# Nanobody mutations against a FeoA-like domain

The target is a ferrous iron transporter FeoA-like domain-containing protein from Marispirochaeta.

Target sequence: MESGINHPDHQLISLADVPPGAEVRIRSLRGGRGMRQRLLDLGVVPGEKIRVIRGGRGMPHVLMVKTSKIMLGHGIVRHILVSLSSSEDPPEEQN

Starting nanobody, numbered sequentially along the chain: QVQLQESGGGLVQAGGSLRLSCAVSGSVFRINLMDWYRQAPGKQRELVASLEDDGTTEYADSVKGRFTITRDNAKNTVYLQMNSLKPEDTAVYYCHADADLSGIRFAILDYWGQGTQVTVSS

This is the structural model for those sequences.
Amino acid sequence: MESGINHPDHQLISLADVPPGAEVRIRSLRGGRGMRQRLLDLGVVPGEKIRVIRGGRGMPHVLMVKTSKIMLGHGIVRHILVSLSSSEDPPEEQN
Amino acid sequence: QVQLQESGGGLVQAGGSLRLSCAVSGSVFRINLMDWYRQAPGKQRELVASLEDDGTTEYADSVKGRFTITRDNAKNTVYLQMNSLKPEDTAVYYCHADADLSGIRFAILDYWGQGTQVTVSS
């Protein structure tokens, strides 16, 4: 359903396409139940802000999730859908 | 120790078919996805086909309709059926998996095979 709150300025991109240094907000996780549960256990949760520390062609992705660094393989990062974090967006993990 | 073993490569005439296999061995807690990549001389490695743990498949545009990825979950083996092969499909094909190992909590690791050569002649 394309309501008025789903404007293109919140377009989802794959975490695989996010350059190092960028901050993003997790929007959804694709994949099977096992893979999604594993990501949730690592703190890769819809609504969470994360920062890409390292990534790119031929390199594993290293993410900063809260205060922990996690490493994700090339395949799984394609299944993490994110939006680029705006400086005006409030952090969702302040609770 | 986790290892990926490709087989089924070789020389084939244009228009022909090959079936690649990739078996995962070793102590693996969970295979999250299995992929095929390929690398032609002087080119970057590119994703060819991907099979997620829920059965979802993805294909590079250049192979859609010609290649099919499947798996045998009981054997942790993935297959790539390659039909209507063209000379531009010539490459080393690599099996890839993202997997969890027991005892590794902050990483989901990449595993790569050594590759199998596919050569398509005119």

All structures and outcomes here come from computer models, and none has been measured.

## CDR1 and the target helices

Round 1 tries D35W, and predicted binding is weaker. In CDR1, Asp35 forms a salt bridge with target Arg78. Tryptophan is much larger and has no charge to offer the arginine. The model cannot place this variant reliably, so the lost bridge is only a plausible cause.

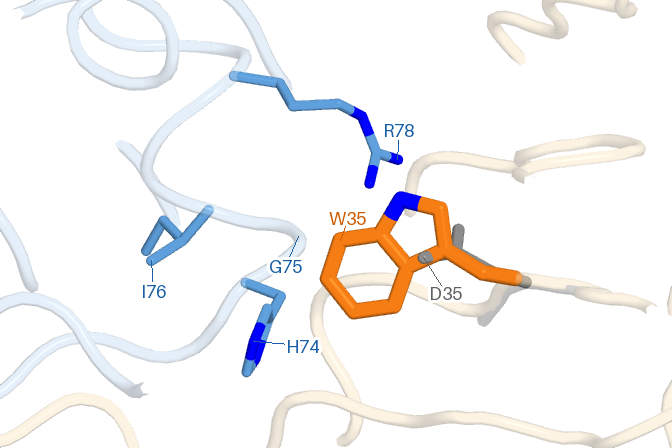
D35W, laid onto the earlier design's pose near target His74, Gly75, Ile76 and Arg78, with the old side chain gray, the new one orange and the target blue. The close-ups each come from a single predicted structure, whose polar contacts are dashed; the discussion ignores those that don't recur across predictions.

Round 2 combines N32F in CDR1 with F106L in CDR3. Computed binding goes up sharply, and this becomes the baseline. Asn32 rests against target Met35, whereas Phe32 also reaches Gly34, Arg38 and Ile76, and the neighboring Leu33 gains contact with target Ile76 and His79. Leu106 keeps the old residue's contact with target Ile70 and its backbone pairing with Met71. An aromatic ring plausibly suits the partly nonpolar helical surface, but the gain belongs to the pair of mutations.

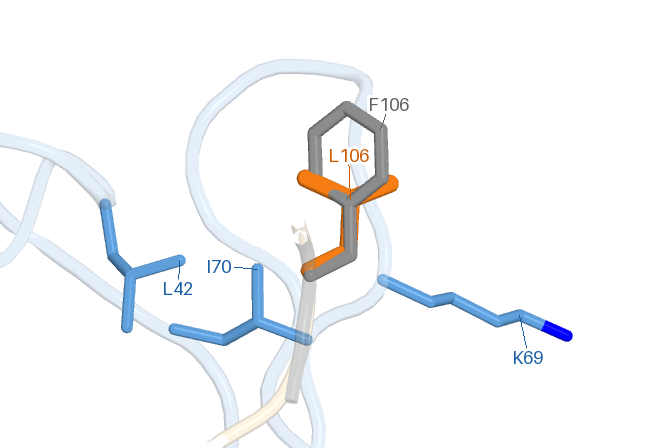
F106L beside target Leu42, Lys69 and Ile70.

## CDR3 around target Arg38

With D100V in round 3, predicted binding is much weaker. Asp100 lies against target Arg38 and forms a salt bridge with it, while valine only grazes it. Binder Ala107 also loses its backbone hydrogen bond to Arg38, and Phe32 loses target Ile76. The carboxylate probably helps hold the arginine where other binder groups can use it.

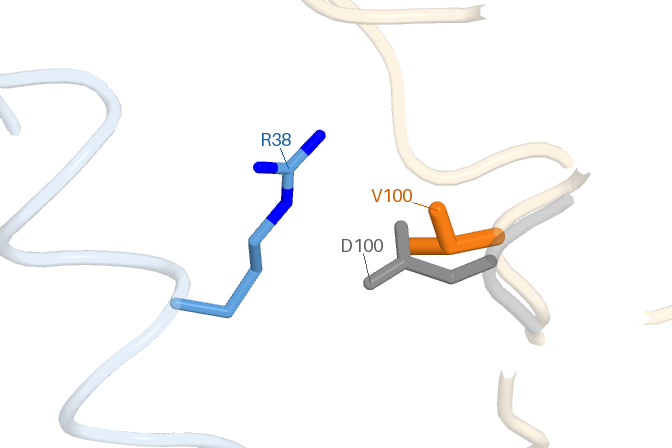
D100V beside target Arg38.

R105Y, in round 4, is predicted to be harmful. Position 105 binds target Arg38 through its backbone, and tyrosine preserves that bond. The losses are elsewhere: binder Asp100 fits less closely against Arg38, Ala107 loses its bond to it, and Leu33 leaves target His79. The side chain may affect the loop's shape indirectly.

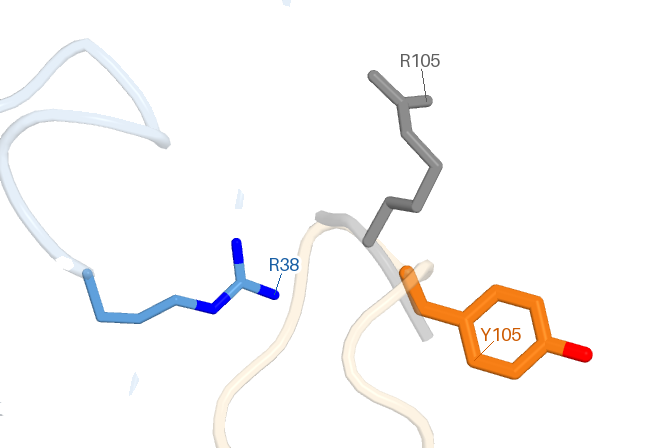
R105Y beside target Arg38.

Round 5 pairs I104T with L106I, and computed binding goes down. The backbone of Ile104 hydrogen-bonds to target Arg38, which Thr104 hardly reaches. Ile106 keeps the backbone pairing with target Met71 but gives up Ile70. Binder Asp100 and Ala107 loosen around Arg38, and Glu52 loses its hydrogen bond to target His79. Either mutation could be responsible.

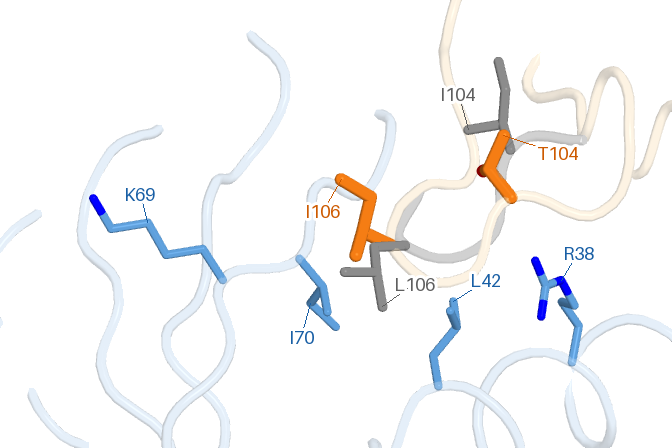
L106I and I104T near target Arg38, Leu42, Lys69 and Ile70.

## CDR3 along the target strand

For L106I with L109G in round 6, computed binding drops steeply. Ile106 again loses target Ile70. Leu109 only brushes target Met71, and glycine instead brushes Gly73. Binder Asp110 gains target Pro60, but the Leu33 and Ala107 contacts with target His79 and Arg38 disappear. Glycine may make this strand-pairing stretch too flexible, though its effect is not isolated.

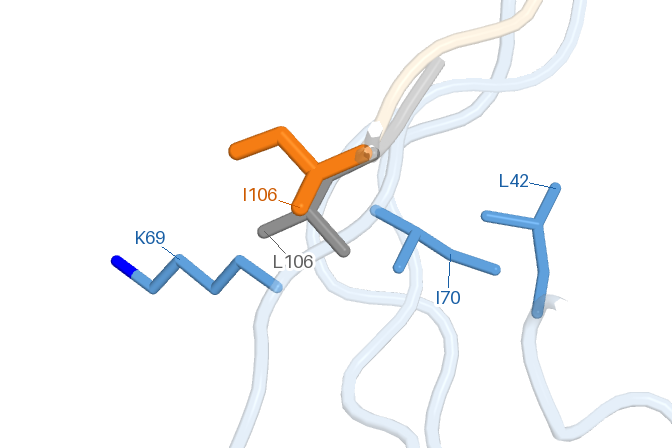
L106I beside target Leu42, Lys69 and Ile70.

Round 7 makes L109D alone, which weakens predicted binding. Aspartate sits loosely near target Met71 and Gly73 and finds no charged partner. Binder Asp100 and Ala107 loosen around target Arg38, and Leu33 loses His79. Leu109 has little direct contact to lose, so it may serve to support the loop.

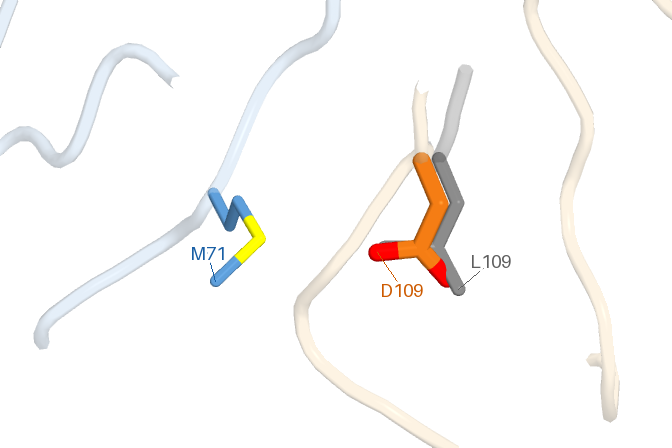
L109D beside target Met71.

In round 8, L33N and A107I together are predicted to be harmful. Leu33 spans target Met35, Gly75, Ile76 and His79, and the polar asparagine retains only Met35. Ile107 still meets target Met71 but lacks the backbone bond to Arg38. Binder Leu47 and Ser50 also lose target Arg78, and new hydrogen bonds from Asp53 and Asp110 do not compensate. Reduced nonpolar cover at position 33 is a likely contributor.

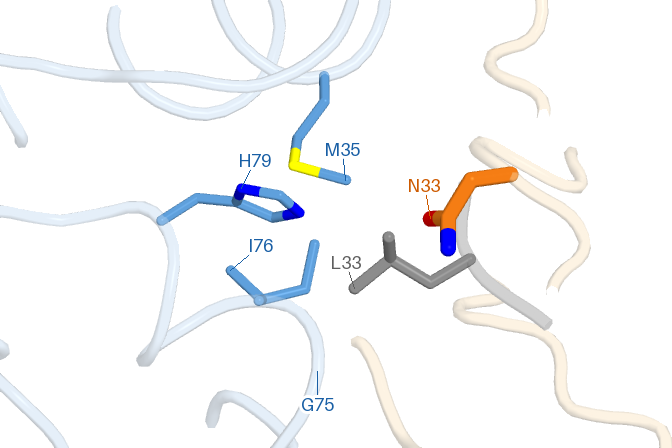
L33N among target Met35, Gly75, Ile76 and His79.

Round 9 introduces A99V. Predicted binding is stronger, and the mutation joins the baseline. Neither side chain touches the target consistently, so contacts do not explain the gain. Valine favors extended backbones and might steady CDR3 between Asp98 and Asp100, both of which engage the target.

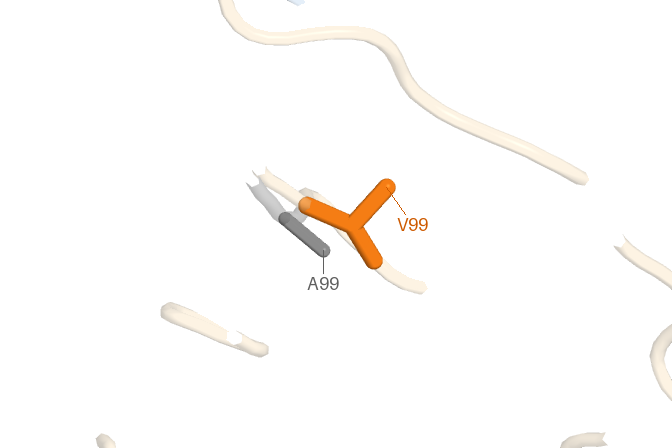
A99V, with no target residue close enough to be drawn.

With D100T and L106F in round 10, computed binding goes down. Like valine, Thr100 cannot form the salt bridge and makes only faint contact with target Arg38. Phe106 keeps the backbone pairing with target Met71 but here misses Ile70. The result fits a need for negative charge at position 100, although Phe106 may contribute.

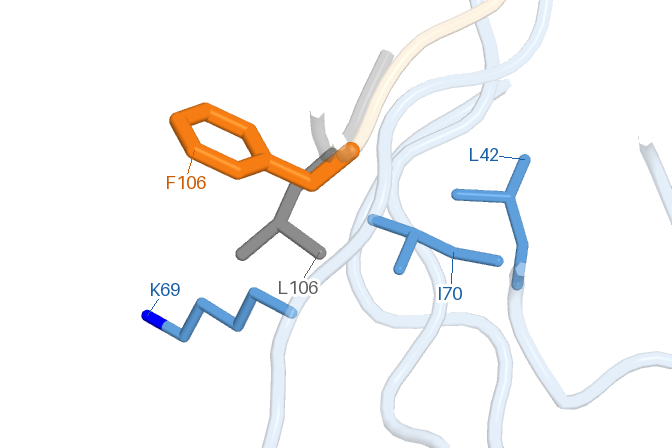
L106F beside target Leu42, Lys69 and Ile70.

## The helical surface around target Ile76

Round 11 brings F32L and D98N, and predicted binding is weaker. Leu32 keeps target Arg38 and Ile76 but does not reach Gly34 or Met35. In CDR3, Asp98 lies against target Gly73, Gly75 and Ile76 and hydrogen-bonds to the backbone of the latter two. Asn98 keeps those bonds with less contact at Gly75. The binder gains contact with target His74 and loses it at His79, leaving several possible causes.

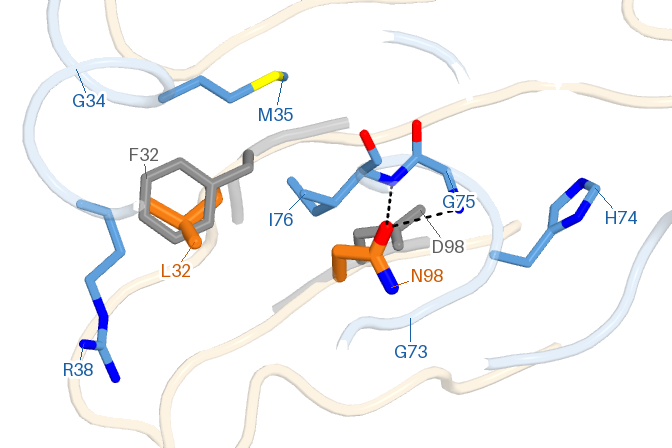
D98N and F32L near target Gly34, Met35, Arg38, Gly75 and Ile76.

The pair F32D and L106F in round 12 is predicted to be harmless, with little change either way, and the baseline stays. Asp32 only skims target Met35, Arg38 and Ile76, while Phe106 holds Ile70 and the Met71 backbone. Binder Leu109 gains target Met71, and Glu52, Asp54 and Asp100 each lose a contact. These changes do not explain the even result. It cautions against crediting round 2 to the ring alone, since this design does comparably without Phe32.

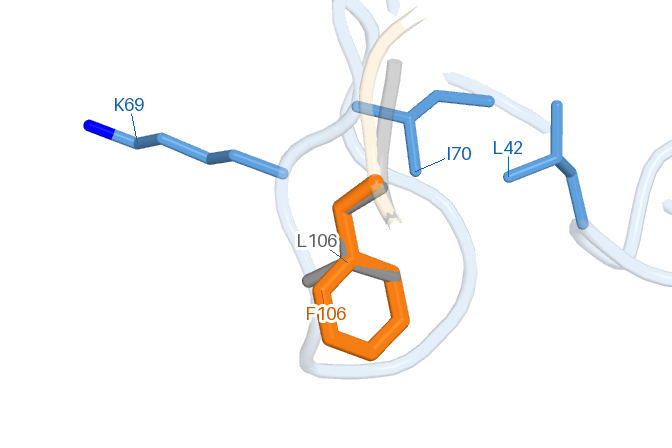
L106F next to target Leu42, Lys69 and Ile70.

Round 13 combines D98E with L106I, and computed binding falls a long way. Glu98 loses the hydrogen bonds to target Gly75 and Ile76 and merely grazes Met35. The whole nanobody shifts, breaking the salt bridge from its Asp35 to target Arg78. Ile106 now touches both target Leu42 and Ile70, so the longer acid at position 98 is the likelier cause.

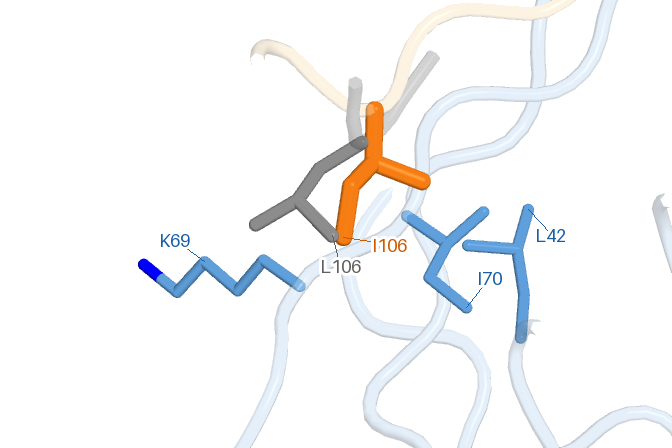
L106I next to target Leu42, Lys69 and Ile70.

D98N on its own, in round 14, is predicted to be harmful. Asparagine keeps the aspartate's contacts and backbone hydrogen bonds. Binder Asp110 gains contact with target His74, while Leu33 loses His79 and Ala107 loses its bond to Arg38. Target Gly75 and Ile76 lie near the start of a helix, where exposed backbone NH groups favor negative charge, which may explain why a neutral group of similar shape does less well.

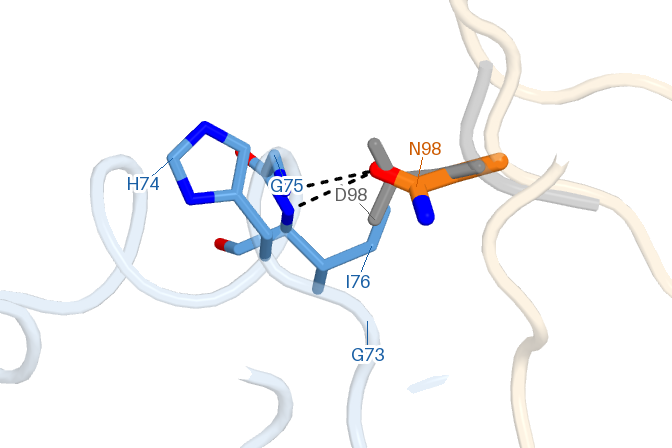
D98N beside target Gly73, His74, Gly75 and Ile76.

## CDR2 and CDR3 across the site

In round 15, I104S with A107L makes predicted binding much weaker. Ile104 has only a light contact with target Arg38 in this baseline, and serine has no lasting one. Leu107 still meets target Met71 but, like isoleucine earlier, lacks the backbone bond to Arg38. Binder Phe32, Leu33 and Asp54 lose contacts too. Bulk at position 107 may disturb the loop, but it is never tested alone.

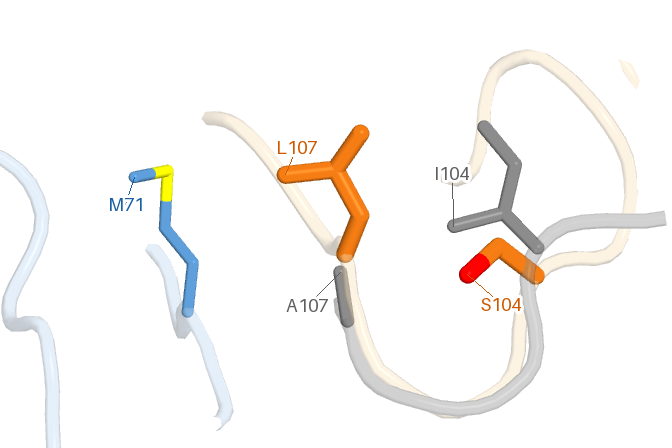
A107L and I104S, with target Met71.

Round 16 tries S50L and D110N, and computed binding goes down sharply. In CDR2, both Ser50 and Leu50 make only marginal contact near target Arg78. Asn110 keeps the aspartate's contact with target Gly73 and its bond to the His74 backbone, and also reaches Gly58 and Pro60. Meanwhile binder Leu33, Asp54 and Asp100 lose contact with target His79, Gly32 and Arg38, respectively. The gains at the edge may come at the expense of the central fit.

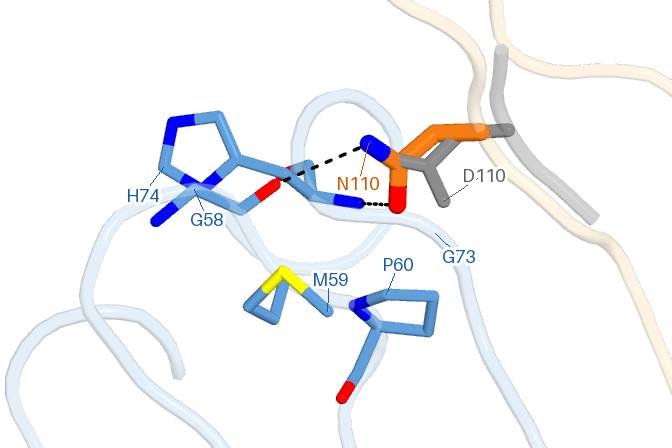
D110N near target Gly58, Met59, Pro60, Gly73 and His74.

E52W and D98Y, in round 17, are predicted to be very harmful. Glu52 in CDR2 lies against target Gly31 and Met35 and hydrogen-bonds to His79 and the Gly32 backbone, while Asp98 binds the start of the target helix. Large aromatic rings probably fit poorly in one or both polar sites, but the model finds no dependable arrangement in which to check.

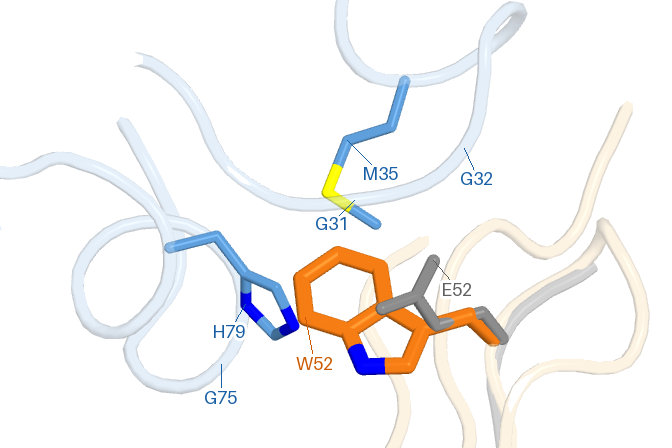
E52W, laid onto the earlier design's pose near target Gly31, Gly32, Met35, Gly75 and His79.

Round 18 makes D98S, and predicted binding is far weaker. Serine still touches target Ile76 but loses Gly73, Gly75 and the backbone hydrogen bonds. Binder Leu47 and Ala107 also lose target Arg78 and Arg38, respectively. Being short and neutral, serine appears to supply neither the reach nor the charge of aspartate.

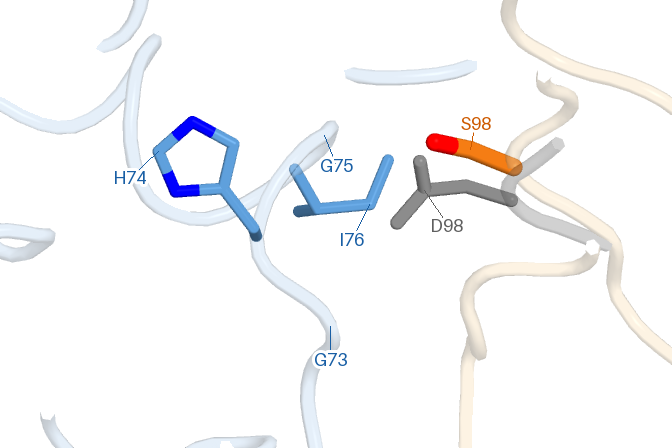
D98S beside target Gly73, His74, Gly75 and Ile76.

## The complex as a whole

The best design is the baseline from round 9, carrying N32F, A99V and F106L. Its predicted binding is much stronger than that of the start, with moderate confidence in the modelled interface.

Final nanobody: QVQLQESGGGLVQAGGSLRLSCAVSGSVFRIFLMDWYRQAPGKQRELVASLEDDGTTEYADSVKGRFTITRDNAKNTVYLQMNSLKPEDTAVYYCHADVDLSGIRLAILDYWGQGTQVTVSS

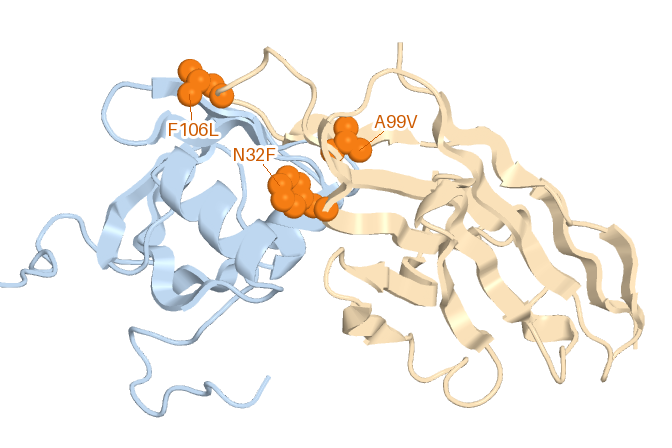
The final complex, with the target pale blue, the binder pale orange and the side chains that differ from the start as orange spheres.

## What the target wants from a binder

The predictions favor well-placed acids. Binder Asp98 caps the target backbone at Gly75 and Ile76, and both its length and its charge appear to matter. Asp100 pairs with target Arg38. Asp35 pairs with target Arg78, supported in the final model by Tyr37, Leu47 and Glu58. Glu52 and Asp110 add hydrogen bonds, though neither is tested alone.

Nonpolar side chains fill the space between these anchors. Binder Leu33 covers target Met35 and Ile76, and Ile108, never mutated, sits against Leu42, Leu72 and Ile76. The backbone of binder residues 106 and 108 pairs with target Met71 and Gly73. Phe32 with Leu106 is a favored combination, although Asp32 with Phe106 does about as well. Val99 and Leu109 seem to help through loop shape.

The predictions disfavor neutralizing or resizing the anchoring acids, and replacing Arg105 with tyrosine or Leu109 with aspartate. Designs with Ile106, a small polar residue at 104 or a bulky one at 107 also fare worse, always alongside another mutation. Extra contacts at the rim are no reason to accept a looser fit around target Arg38 and His79.